# A minibinder against a LysR family regulator

The surface covered by this binder had two neighboring parts: a helical patch rich in polar side chains, and a pair of strands joined by an arginine-rich loop. It belonged to a LysR family transcriptional regulator from Pseudomonadota.

The target sequence, possibly one domain of the protein: MNYLTHLRTFLDVYRSQSFSRAAEHLGITQPAASLHVQALEALVGEPLFIRRARGVTATGAADELAQSVGAHIDELETTLASYRSPRMTSLNASSETTV

The starting minibinder, 94 residues long: SGPKEVTEAEFQEIKEEYAEKLAEKVSEEAAEAFDFFTENGDEDELEEVLKEMKRKGILDAAAFLDIAVEYAEKFEDSEAIDVLKNIIERVKAQ

Predicted complex (target, then binder):
Amino acid sequence: MNYLTHLRTFLDVYRSQSFSRAAEHLGITQPAASLHVQALEALVGEPLFIRRARGVTATGAADELAQSVGAHIDELETTLASYRSPRMTSLNASSETTV
Amino acid sequence: SGPKEVTEAEFQEIKEEYAEKLAEKVSEEAAEAFDFFTENGDEDELEEVLKEMKRKGILDAAAFLDIAVEYAEKFEDSEAIDVLKNIIERVKAQ
């Protein structure tokens, strides 16, 4: 399983409440976005989204997953993106966090 | 009764079945337009695209409605059926 890719897709669907908007944002097809989420649902063992004739609704499991991994995935993506472009990072990303 | 809820996998199977029916019986453009309704719940965008298709003379509104209602019936969703009927009435009234 491509954990990073599938979790990223899940988070975009969760945040936009739309498979088609998430697919567009990620530059993948809507069927691919749906398959990524289905793989996570199989791993988690329960649905992350509920579908009716129209629209999408996140389940409680999706709320928990997004809260648990959201910031971590965002930080990983930001870090990896810095290696694809010239090293131009001027500040540590954790500078605004205080306890 | 309330609408039937399905998993993402089941939803995609039903959506693909009806997208194929729309592509065959109406047009590929109609099948693509229906995604505004099914994926996003965007009734306004569906209506606007259907109105444009009707202005171009490329919409069989009755065939579209028959298939869209069959889709909504798979979900037992009488509200979706009513919404679709109202959209088509407004499209025809152009």

Nothing was measured at the bench; all structures and binding effects were a model's predictions. Each trial made substitutions in the working design, the best binder up to that point.

## The target's arginine loop

Trial 1 changed the binder's Phe37 to Tyr, Phe75 to Tyr and Glu79 to Ile, and predicted affinity was essentially unchanged. Tyr37 added a hydrogen bond to target Arg54, Tyr75 still lay against target Arg52 and Ala53, and position 79 stayed peripheral. The rings seemed to tolerate hydroxyls, but the substitutions were not kept.

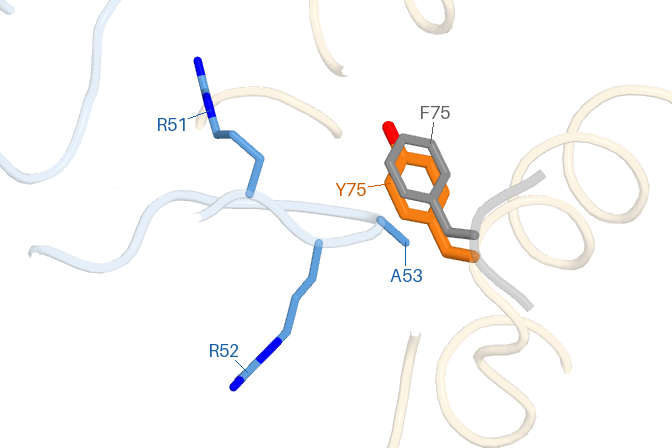
Phe75 to Tyr is shown with the old side chain gray, the new one orange, and target Arg51, Arg52 and Ala53 blue. Each close-up shows one of several predicted models, with close polar atoms joined by dashes; the text follows the consensus of the predictions, so the two can differ.

Trial 2 changed Phe11 to Asp in the binder's first helix, and predicted affinity decreased sharply. The ring had rested against target Arg51; without it, the binder could not be placed reliably. Although a carboxylate can pair with arginine, this spot probably needed a broad packing surface.

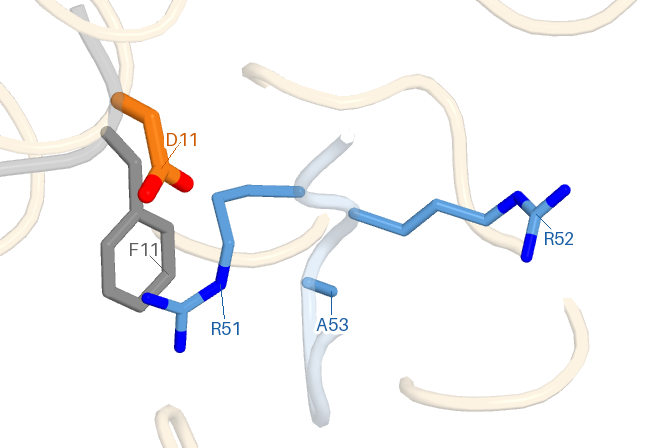
Phe11 to Asp is overlaid on the earlier design's pose, beside target Arg51, Arg52 and Ala53.

## Between the target's helices and strands

In trial 3, Glu39 to Thr in the binder's second helix caused a large decrease in predicted affinity. Glutamate had made a hydrogen bond to target Gln30 and a salt bridge to target Arg51. Neutral threonine gave no dependable complex, suggesting that the carboxylate mattered.

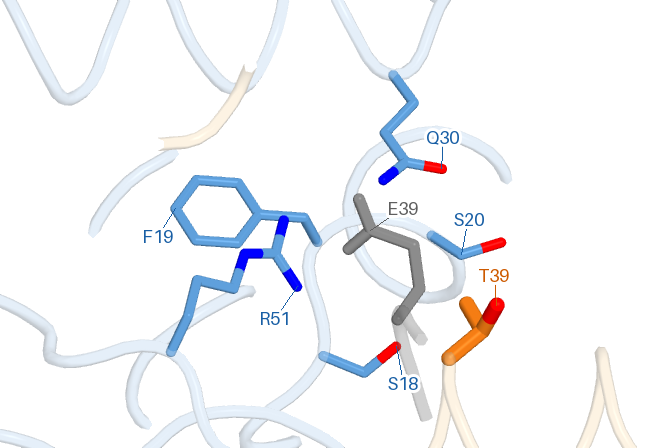
Glu39 to Thr appears with target Ser20, Gln30 and Arg51.

In trial 4, Glu39 to Asp caused a large increase in predicted affinity. The side chain traded its contacts with target Gln30 and Arg51 for packing and a hydrogen bond at target Ser20, which binder Asn40 released. The same charge on a shorter arm apparently fitted better, and Asp39 entered the working design.

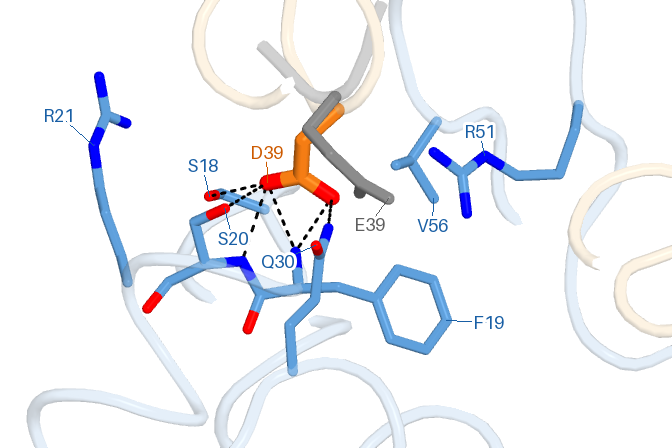
Glu39 to Asp appears with target Ser18, Ser20, Gln30 and Arg51.

Trial 5 combined Glu5 to Leu, Asp39 to Glu and Asn40 to Thr, and was predicted to bind far more weakly. The original residues had supplied, respectively, a salt bridge to target Arg52 and hydrogen bonds to target Ser20 and Ser18. No trustworthy arrangement emerged. Undoing the previous gain probably contributed, though its share could not be separated.

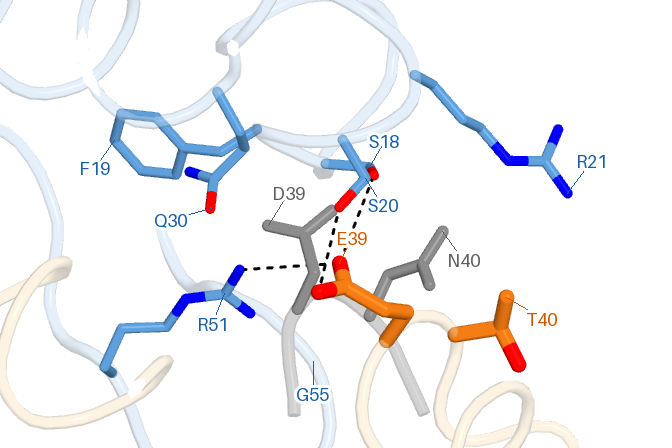
Asp39 to Glu and Asn40 to Thr are drawn near target Ser18, Ser20 and Arg51.

Trial 6 made Phe11 to Arg, Thr38 to Ile and Phe75 to Trp, and predicted affinity decreased steeply. The two rings had covered target Arg51 through Ala53, while Thr38 had bonded backbone to backbone with target Gly55. The variant's placement was uncertain, so charge repulsion and crowding remained only possible explanations.

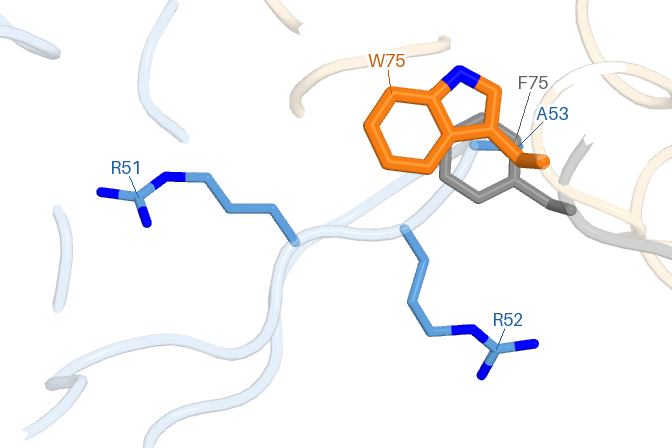
Phe75 to Trp is shown beside target Arg51, Arg52 and Ala53.

With Thr7 to Ser, Ala9 to Glu and Asp39 to Glu, trial 7 was predicted to bind much more weakly. Position 9 lost its contact with target Gln38, and binder Glu8 let go of target Ser34 and Gln38. Glu39 engaged target Arg51 instead of Ser20, consistent with a preference for aspartate, although the other substitutions may also have hurt.

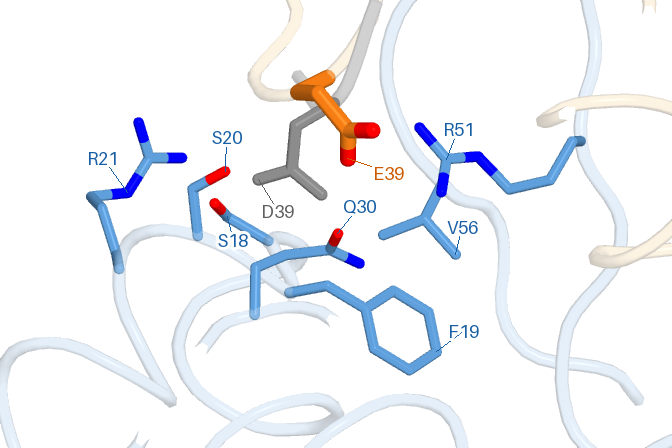
Asp39 to Glu is drawn among target Ser18, Ser20 and Arg51.

## Across the loop and the helical patch

Trial 8 changed Glu5 to Ser, Phe37 to Tyr and Asp77 to Pro, and predicted affinity decreased greatly. The replaced residues had touched target Arg52, Arg54 and Ala53, respectively, and no credible complex remained. Since Tyr37 had seemed tolerable earlier, removing two acids beside a basic loop, or stiffening the backbone with proline, looked the likelier cause.

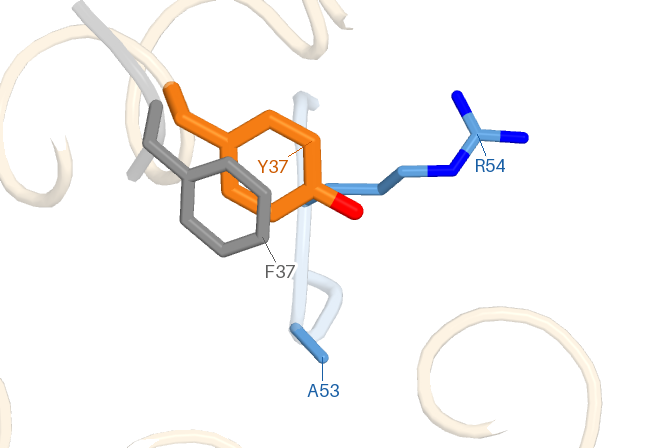
Phe37 to Tyr appears next to target Ala53 and Arg54.

Trial 9 changed Glu8 to His, Asn40 to Glu and Tyr71 to His, and predicted affinity increased. His8 replaced a salt bridge to target Arg51 with packing and a hydrogen bond, and its backbone bonded to that of target Phe49. Glu40 kept the bond to target Ser18 and added a salt bridge to target Arg21, while His71 lost tyrosine's bond to the backbone of target Ala53. Binder Thr7 and Phe36 also gained packing. The gains apparently outweighed the losses, and all three substitutions were carried forward, with no way to apportion credit.

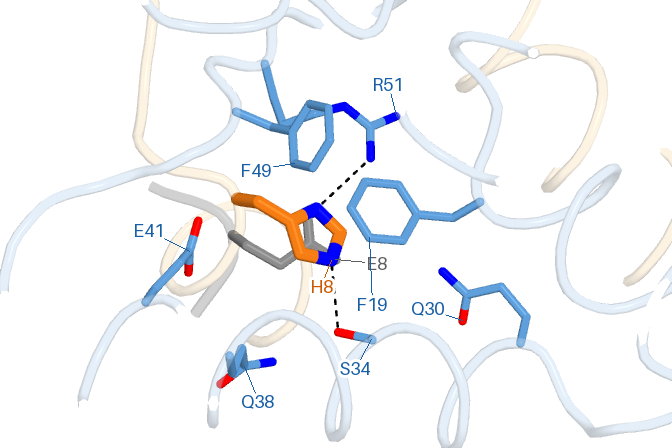
Glu8 to His is shown with target Phe19, Ser34, Phe49 and Arg51.

Trial 10, comprising Lys15 to Arg, Phe75 to Gln and Asp77 to Ser, was predicted to bind more weakly. Arg15 preserved the hydrogen bond to target Gln30, but Gln75 lost contact with target Arg52, and Ser77 only grazed target Ala53. Thinner coverage of the loop was a plausible cost.

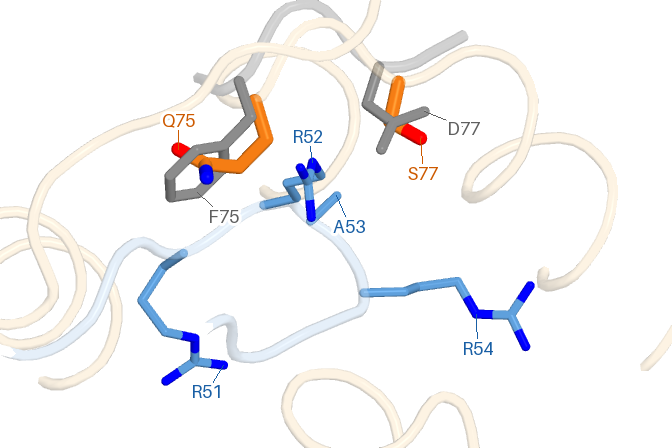
Phe75 to Gln and Asp77 to Ser appear along target Arg51 through Arg54.

## The rim of the interface

Trial 11 changed Thr7 to Val, just before the binder's first helix, and predicted affinity decreased sharply. Both side chains lay against target Pro47, so that contact did not explain the result. Elsewhere, binder His8 lost packing on target Ser34, and binder Phe36 and Glu45 lost contacts with target Arg21. Threonine's hydroxyl can cap a helix, so it may have helped position the binder's other residues.

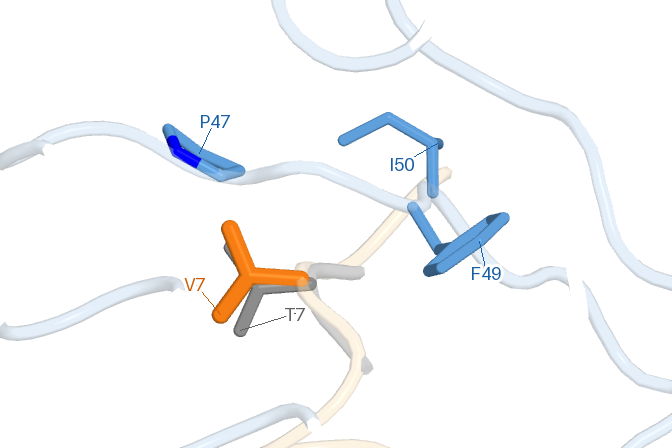
Thr7 to Val is drawn beside target Pro47, Phe49 and Ile50.

Trial 12 brought Phe36 to Leu, Gly41 to Glu and Phe75 to Glu, with a large decrease in predicted affinity. Phe36 had covered target Ser20, Arg21 and Glu24, and Phe75 had covered the target loop. The variant found no convincing position, perhaps because it lacked both rings or needed glycine's flexibility.

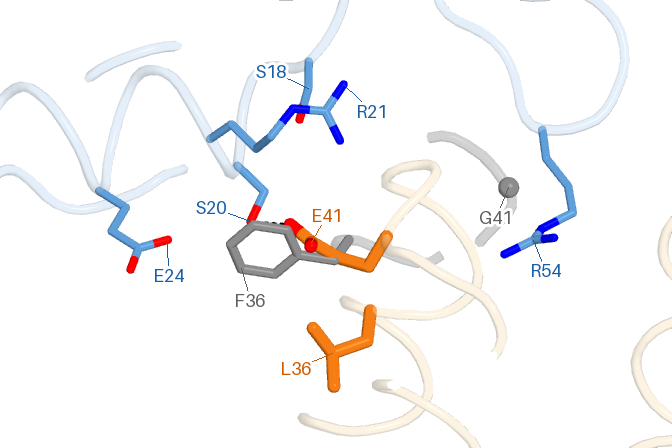
Phe36 to Leu and Gly41 to Glu appear with target Ser20, Arg21, Glu24 and Arg54.

After Gln12 to Leu in trial 13, the binder was predicted to bind more weakly. From the first helix, glutamine had hydrogen-bonded to target Gln30 and leaned on target Ser34. Leucine merely brushed target Ser34 and Gln38, and binder His8 lost its backbone bond to target Phe49. This polar patch seemed to prefer a polar partner.

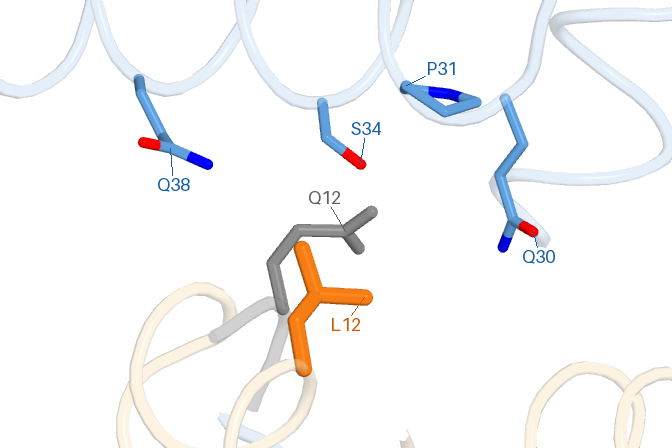
Gln12 to Leu is shown near target Gln30, Ser34 and Gln38.

One helical turn along, trial 14 changed Glu16 to Leu, and predicted affinity decreased. Glutamate had scarcely reached target Pro31, and leucine made no lasting contact, so local interactions offered little explanation. The effect may have been indirect, as target Arg54 switched its salt bridge from binder Glu79 to binder Glu43.

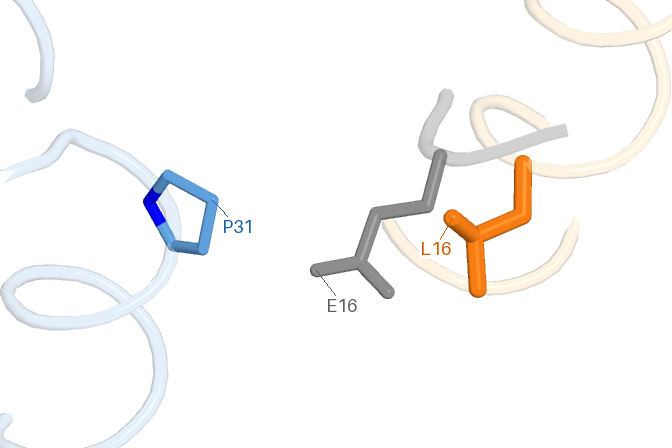
Glu16 to Leu is drawn with target Pro31.

## Around target Arg54 and Arg21

Trial 15 combined Phe37 to Trp, Glu45 to Gln and Asp77 to Glu, and was predicted to bind more tightly. Trp37 kept a ring against target Arg54, and the longer Glu77 gained a hydrogen bond to the backbone of target Ala53. Gln45 gave up a salt bridge to target Arg21, while binder Asp39 added a backbone bond to target Gly55. A better grip on the loop may explain the gain, though no substitution was tested alone. All three joined the working design.

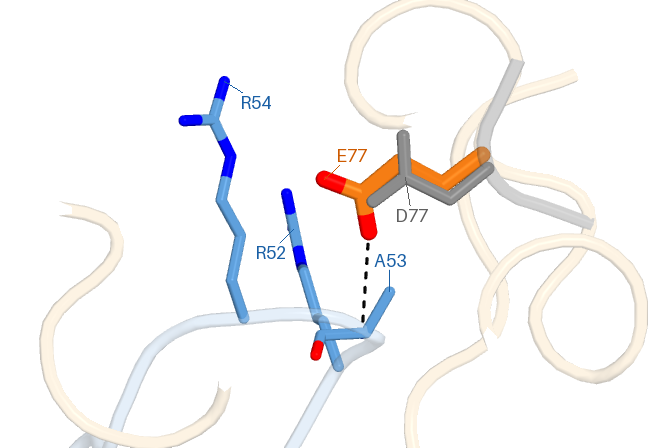
Asp77 to Glu appears beside target Arg52, Ala53 and Arg54.

Trial 16 changed Glu40 to Asp, and predicted affinity decreased. Aspartate retained the hydrogen bond to target Ser18 and the salt bridge to target Arg21, but no longer nestled against that serine. In contrast to neighboring position 39, the extra methylene seemed useful here, and Glu40 stayed.

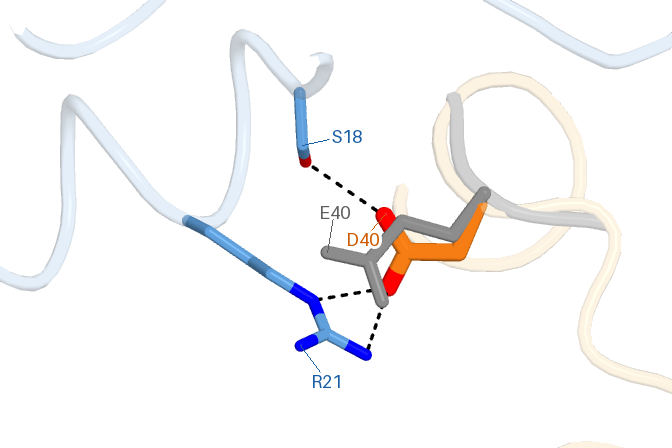
Glu40 to Asp is shown with target Ser18 and Arg21.

## The whole interface

The best design came from trial 15 and was predicted to bind far more tightly than the start. It carried Glu8 to His, Phe37 to Trp, Glu39 to Asp, Asn40 to Glu, Glu45 to Gln, Tyr71 to His and Asp77 to Glu.

Its sequence: SGPKEVTHAEFQEIKEEYAEKLAEKVSEEAAEAFDFWTDEGDEDQLEEVLKEMKRKGILDAAAFLDIAVEHAEKFEESEAIDVLKNIIERVKAQ

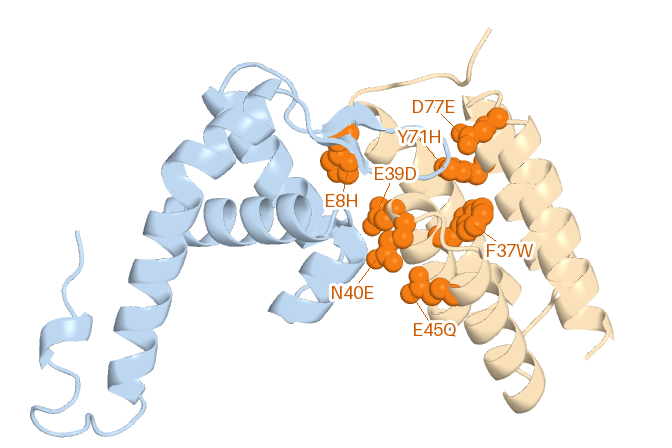
The final complex shows the target in pale blue and the binder in pale orange, with side chains that differ from the start as orange spheres.

The predictions most clearly favored a short acid at binder position 39. In the final complex, this aspartate bonded to the backbone of target Phe19 and Ser20 and also paired with target Arg51, linking the helical patch to the strands. Beside it, they favored a longer acid at position 40, facing target Ser18 and Arg21.

Along the target's arginines, the favored binder placed aromatic rings at positions 11, 37 and 75, flanked by glutamates at 5, 43 and 77, with histidine at 8 spanning target Ser34 and Arg51. Of these, only position 11 was tested alone.

The predictions also favored keeping binder Thr7, Gln12 and Glu16 polar. The substitutions to avoid were aliphatic side chains at those rim positions, a charge in place of Phe11, threonine at 39, and a longer acid at 39 or a shorter one at 40.